# Mutations in a minibinder against an antibiotic biosynthesis monooxygenase

The target was an antibiotic biosynthesis monooxygenase from Alphaproteobacteria.

Target sequence: MSVMVVIRFPVAHSAVVEWASKNSELLDPIVKLFDKHKRISHRAATSATEFVDFDEWPSAEAYAAFKAEAGPYIEKFETAFGHRSTDAIYEMVE

Starting binder sequence: SAVLDALEDIARRDPEIEREMEESRDPATLRAAFTQVLRRLRARPEFRYMLSDESISTLARHAVELALGGISADETLHRLAVAIEFT

The predicted pose of the binder on its target:
Amino acid sequence: MSVMVVIRFPVAHSAVVEWASKNSELLDPIVKLFDKHKRISHRAATSATEFVDFDEWPSAEAYAAFKAEAGPYIEKFETAFGHRSTDAIYEMVE
Amino acid sequence: SAVLDALEDIARRDPEIEREMEESRDPATLRAAFTQVLRRLRARPEFRYMLSDESISTLARHAVELALGGISADETLHRLAVAIEFT
Repeated sequence: MSVMVVIRFPVAHSAVVEWASKNSELLDPIVKLFDKHKRISHRAATSATEFVDFDEWPSAEAYAAFKAEAGPYIEKFETAFGHRSTDAIYEMVE
Repeated sequence: SAVLDALEDIARRDPEIEREMEESRDPATLRAAFTQVLRRLRARPEFRYMLSDESISTLARHAVELALGGISADETLHRLAVAIEFT
């Protein structure tokens, strides 16, 4: 059963895009792991103070495997960026 | 990456834009070319919610900096795709 993972950053999307455009080398290993673990879709939403990713994955196990492998790269990114994200996992209603 | 594949497809379908991204040294020409590629990406339903006018502007500005710094159009599009896929 596929899952929707909701990731929240405590900054607007524009701030994350600006950082990401200048620091793609820190993000490249994470993005490669999206492909490896078969992320199905990605959408972004934002307010003035918060950026939210909506990422669909084939299963909770696929997301967990992604997270385990990406963990060191995510830690490095969030340390350099200076902001921590949270995640929440929802089963798709089908 | 689905984003990179789409960016490359958009560039290949418009040889003038592809040439401008690769060959121009004029910042305004470069910005217009990268902006148009990013707008066409956003026009595709699967990417519509991954970009805003503000994010396209930010990404195009950075692409101009890369191009003027000697980074190839292919590598520039790869770096933009990474940022888009992540954000």

All structures and binding outcomes described here were predicted by computation, and none was measured.

## Y49R and A83R

The first candidate placed arginines at binder Y49, a loop residue lying against target R43, and binder A83, which met target A20 from helix 5. Its predicted affinity sank far below that of the starting design, which remained the template, the best design so far.

No reliable bound arrangement emerged. A long, charged side chain may have fitted poorly in alanine's place, but neither mutation could be blamed alone.

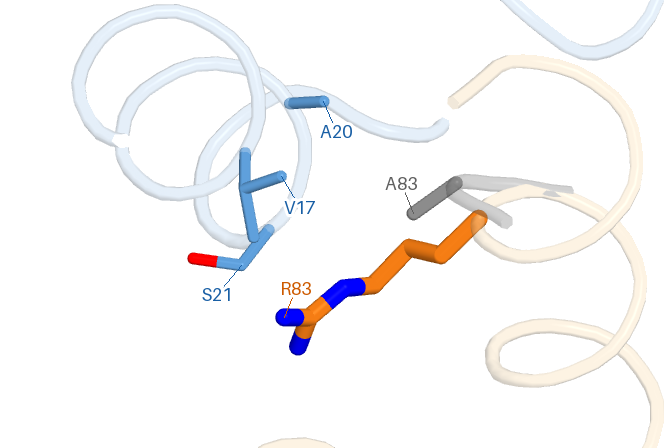
Binder A83R near target V17, A20 and S21, with the old side chain gray, the new one orange and target residues blue. Each close-up shows one of several predicted models, with close polar atoms joined by dashes; only those that persist from model to model count as bonds in the text.

## A83F

Binder A83, opposite target A20, was changed to phenylalanine. After this mutation, the computed affinity was much lower, and alanine was retained.

The ring met target S21, S24 and L27 instead of A20. Binder R79 and V82 lost target S24, and V82 exchanged target D28 for V31. The ring was probably too bulky and shifted helix 5.

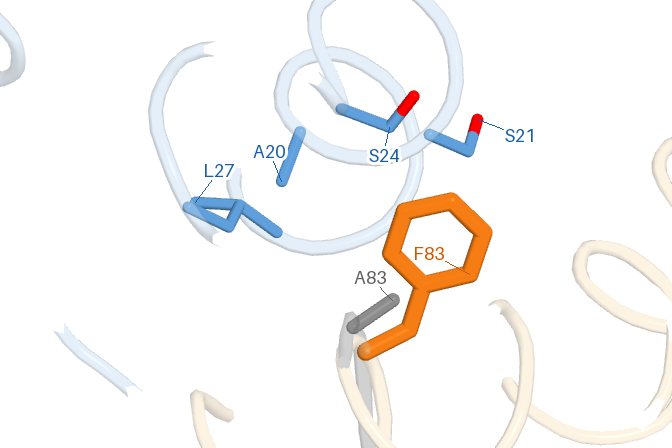
Binder A83F with target A20, S21, S24 and L27.

## F86N

Asparagine replaced binder F86, whose ring extended from helix 5 to target L27, I30 and F77. The prediction was a large loss of binding, so the template stood.

The candidate could not be placed on the target with confidence. A short, polar amide presumably could not substitute for a ring among hydrophobic side chains.

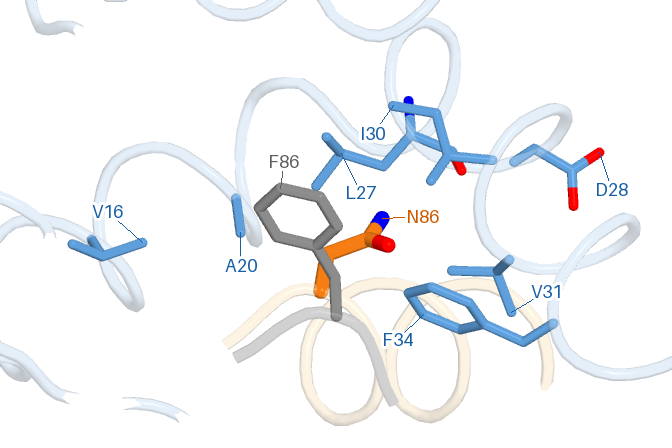
Binder F86N, laid onto the template's pose, with target residues including L27, I30, V31 and F34.

## V64A

Binder V64, in helix 4, had no persistent contact with the target and was shortened to alanine. The candidate was predicted to be a better binder and became the template.

Alanine made no lasting contact either. Elsewhere, binder F86 gained target V31, while binder M50 lost target H42 and binder E54 lost its hydrogen bond to target S14. These contacts did not clearly explain the gain.

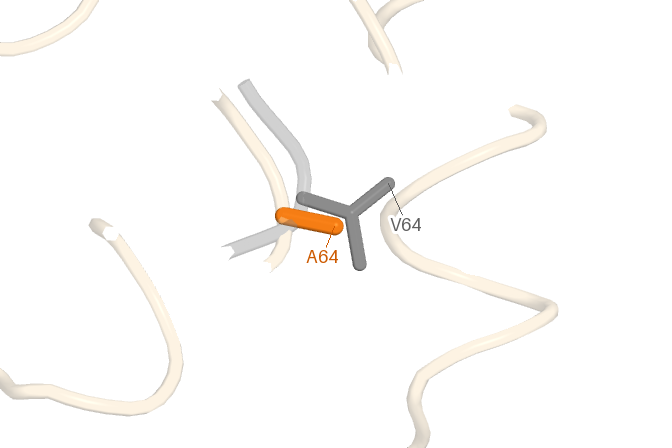
Binder V64A, with no target residue close enough to be drawn.

## F86Y

Tyrosine added a hydroxyl to binder F86, which now lay among target L27, I30, V31, F34 and F77. In the model, this made the binder hold less tightly, and the mutation was dropped.

Tyrosine reached target F9 but left V31 and F34, and binder R61 lost its salt bridge to target E18. Burying a hydroxyl in nonpolar surroundings probably cost more than new hydrogen bonds elsewhere returned.

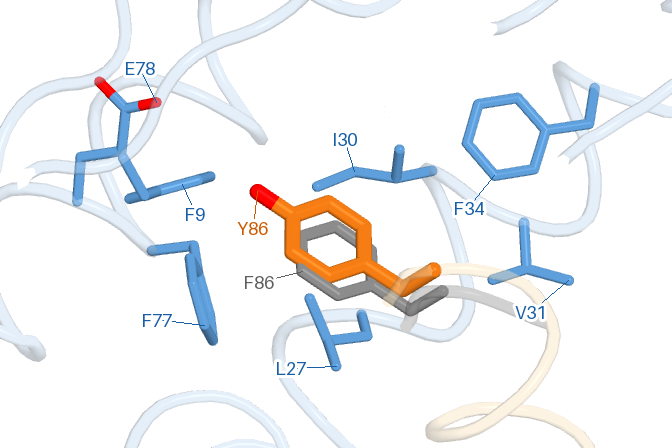
Binder F86Y with target residues including F9, L27, V31, F34 and F77.

## R79F and E85D

Two helix 5 residues changed together. Binder R79, which touched target S24, became phenylalanine. Binder E85, which touched target V31, lay near target D35 and made a backbone hydrogen bond to target R39, became aspartate. The variant's expected affinity fell far below the template's, and neither mutation was kept.

The contacts with target S24, V31 and R39 survived, and binder H78 gained a hydrogen bond to target D28. The contacts therefore left the loss unexplained.

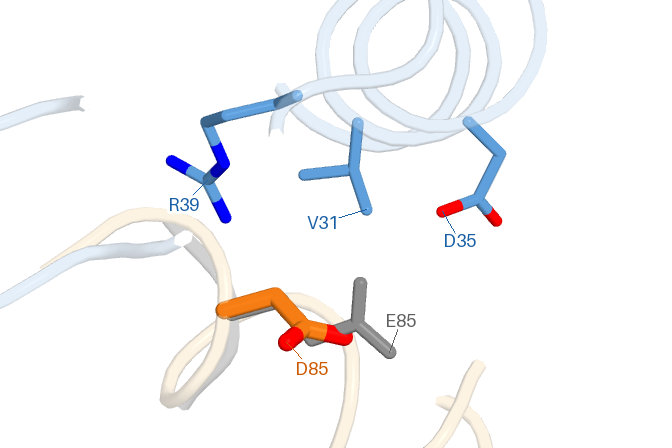
Binder E85D with target V31, D35 and R39.

## A83V and T87I

Valine replaced binder A83, beside target A20, and isoleucine replaced the binder's terminal T87, which touched target V16 and V17 and hydrogen-bonded through its backbone to target H13 and H42. After these mutations, the predicted affinity was higher, and both entered the template.

Valine kept target A20 and added S21 and S24. Isoleucine preserved the backbone bonds and rested against target H13 and V17. A modest addition of nonpolar surface may have improved the fit, although the two contributions could not be separated.

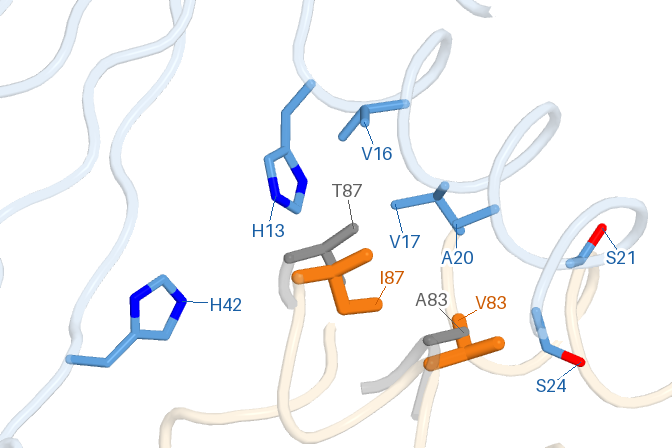
Binder T87I and A83V with target H13, V16, V17, A20, S21, S24 and H42.

## F86L

Leucine was tried in place of binder F86, still surrounded by target L27, I30, V31, F34 and F77. The computed result was a loss of binding, and phenylalanine stayed.

Of that cluster, leucine reached only target L27. Hydrophobicity alone seemed insufficient, probably because spanning the site required a broad, flat ring.

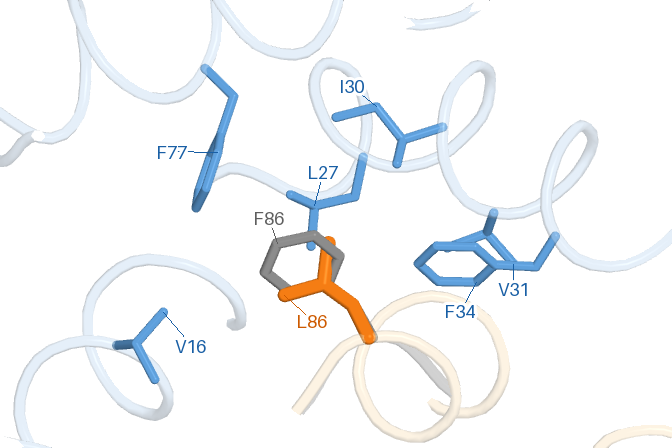
Binder F86L with target V16, L27, I30, V31, F34 and F77.

## Y49H and M50R

In the binder's loop, Y49, which leaned on target R43, became histidine, and M50, by now without a stable partner, became arginine. This candidate was modelled as a better binder, and both mutations were carried forward.

Histidine stayed against target R43 and added a hydrogen bond to it. Arginine contacted target H42, though it also approached the like-charged target R39, and binder V83 lost target S21 and S24. The new loop contacts plausibly outweighed these costs, but neither mutation was tested alone.

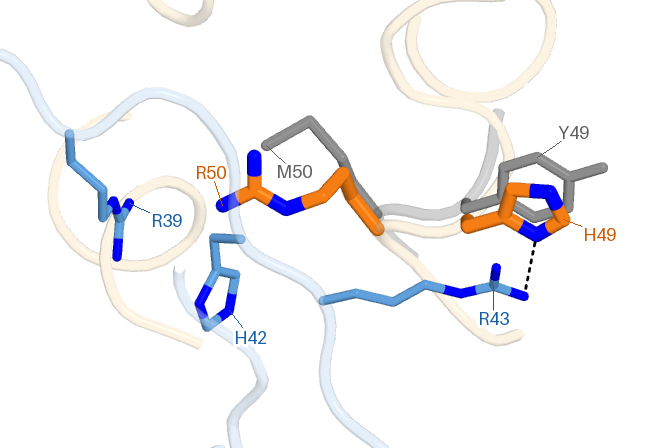
Binder Y49H and M50R with target R39, H42 and R43.

## E54D

Binder E54, in helix 4, only grazed target S14 and was shortened to aspartate. The mutation left the binder about as adhesive in the prediction, and it was not adopted.

Aspartate brushed the same serine, and binder V83 regained target S21. Side-chain length probably mattered little at so marginal a contact.

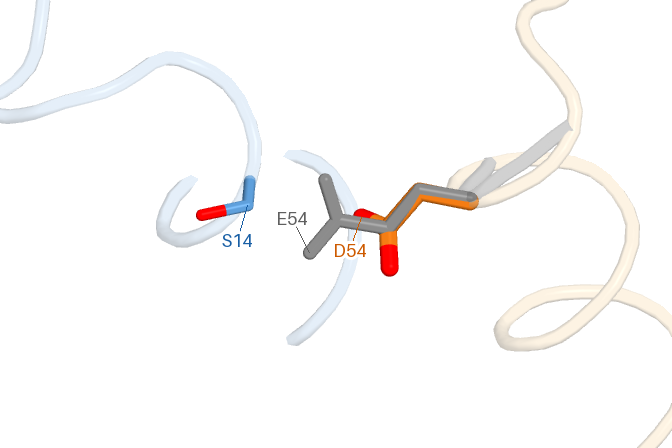
Binder E54D with target S14.

## F86T

Threonine replaced binder F86, which in this template contacted target L27, V31, F34 and F77. The variant's predicted affinity dropped far below that of the template, which was retained.

Threonine kept only target L27 and F34, and binder V82 lost target D28. The small, partly polar residue probably left the hydrophobic site underfilled, and a new hydrogen bond from binder R50 to the backbone of target H42 did not compensate.

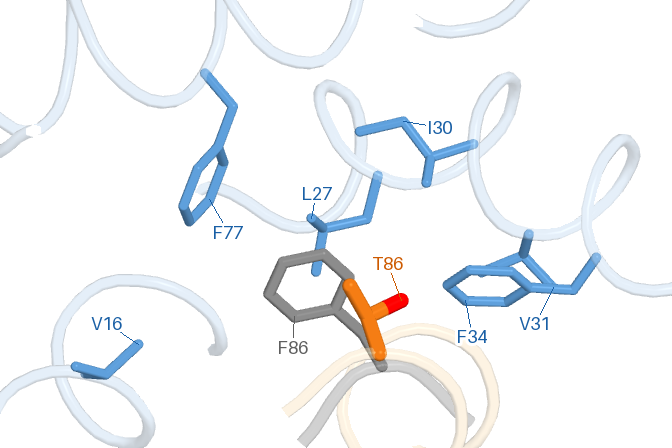
Binder F86T with target V16, L27, I30, V31, F34 and F77.

## E85K

Lysine reversed the charge of binder E85, which lay against target V31 and bonded through its backbone to target R39. Afterward, the computed affinity was about the same, and glutamate remained.

Lysine kept both interactions and added a salt bridge to target D35. Ion pairs exposed to water often yield little net energy, which may explain the lack of benefit.

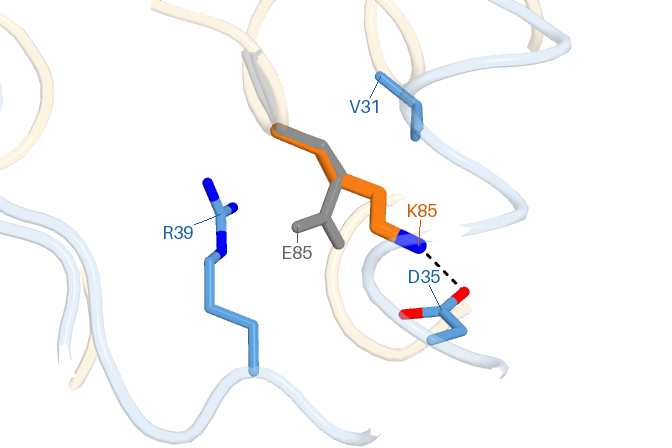
Binder E85K with target V31, D35 and R39.

## H62Q

Binder H62, which met target S21 and K22 from helix 4, became glutamine. The prediction was essentially no change in binding, so the template was unaltered.

Glutamine held target S21 but lost K22, while binder L59 gained target S21. These small changes may have offset each other.

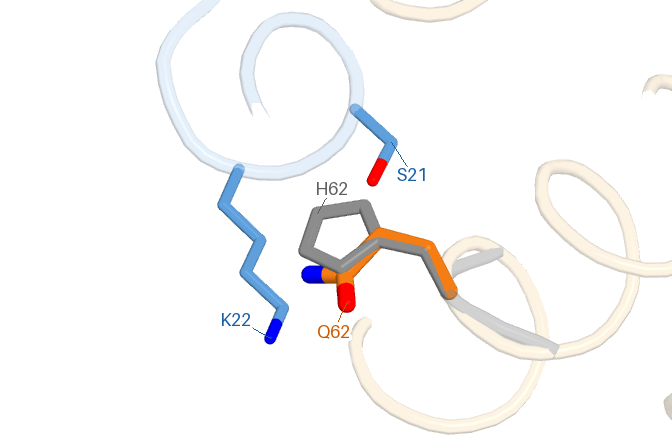
Binder H62Q with target S21 and K22.

## H49Y and I87Y

Tyrosines replaced binder H49, hydrogen-bonded to target R43, and binder I87, which touched target H13 and V17 and made backbone bonds to target H13 and H42. The candidate was predicted to be a far worse binder and was set aside.

Binder Y49 lacked the hydrogen bond to target R43. Binder Y87 reached target V16 and F51 and bonded to the backbone of target V16 and V17, but lost the bond to target H13. Binder R50 and F86 lost target H42 and F34, respectively. The large terminal ring may have disturbed its neighbors, although the loop mutation could also have contributed.

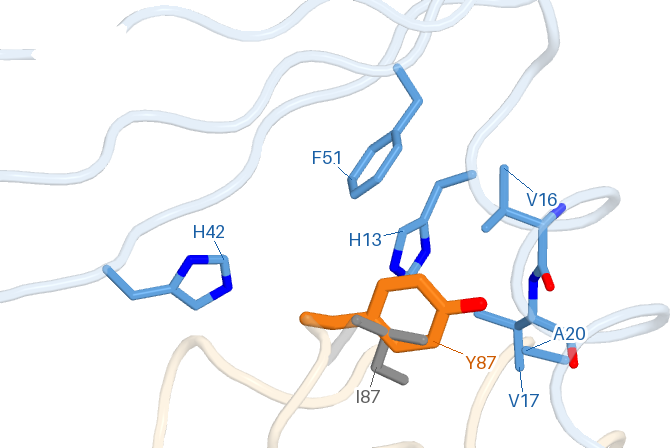
Binder I87Y with target H13, V16, V17, A20, H42 and F51.

## E54D and I87V

Aspartate again replaced binder E54, at the fringe of target S14, while valine replaced binder I87, beside target H13 and V17. The pair made the modelled binding neither appreciably tighter nor looser, and the template stood.

Aspartate remained marginal. Valine kept isoleucine's contacts and backbone bonds and added target V16, while binder V82 lost target V31. Either branched aliphatic residue appeared to suit the terminus.

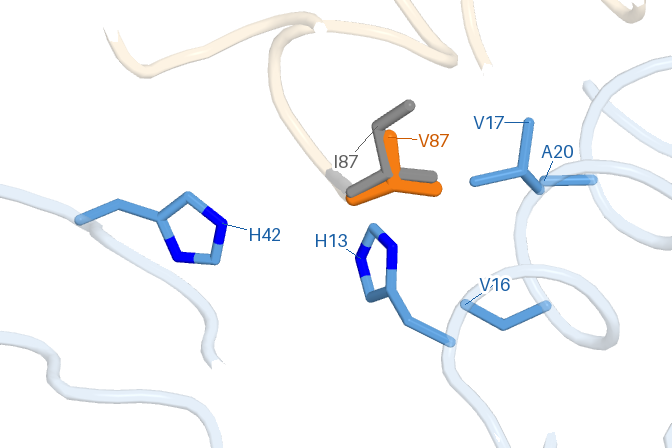
Binder I87V with target H13, V16, V17, A20 and H42.

## V82E

Glutamate replaced binder V82, which sat in helix 5 against target L27, D28 and V31. The variant's expected affinity fell below the template's, and valine was kept.

Glutamate lost target L27 and V31 and lay close to the acidic target D28. Lost hydrophobic contact and charge repulsion were the likely causes.

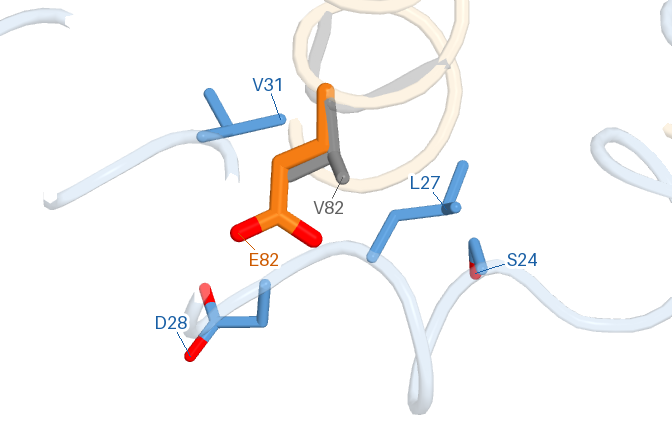
Binder V82E with target S24, L27, D28 and V31.

## The resulting design

The best design combined Y49H, M50R, V64A, A83V and T87I, and was predicted to bind far better than the starting design.

Final binder sequence: SAVLDALEDIARRDPEIEREMEESRDPATLRAAFTQVLRRLRARPEFRHRLSDESISTLARHAAELALGGISADETLHRLAVVIEFI

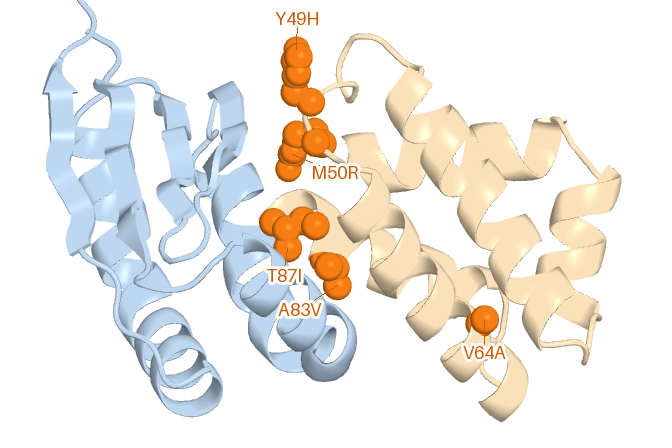
The final complex, with the target pale blue, the binder pale orange and side chains that differ from the start as orange spheres.

## What the predictions favored

The clearest preference was for phenylalanine at binder position 86, against target L27, V31, F34 and F77. Leucine and tyrosine fared worse, and small polar residues far worse. Around this anchor, the predictions favored compact nonpolar binder residues: valine at 82 and 83, and isoleucine or valine at 87, with backbone hydrogen bonds to target H13 and H42.

In the binder's loop, histidine at 49 and arginine at 50 were favored as a pair, facing target R43 and H42. Helix 4 covered target V17, E18, S21 and K22 and did better with alanine at 64, away from the contact surface. Binder E54D, H62Q and E85K made little difference.

The predictions argued against an acid at binder position 82 and a bulky residue at 83. They also disfavored R79F with E85D, and H49Y with I87Y, although those mutations were seen only in pairs.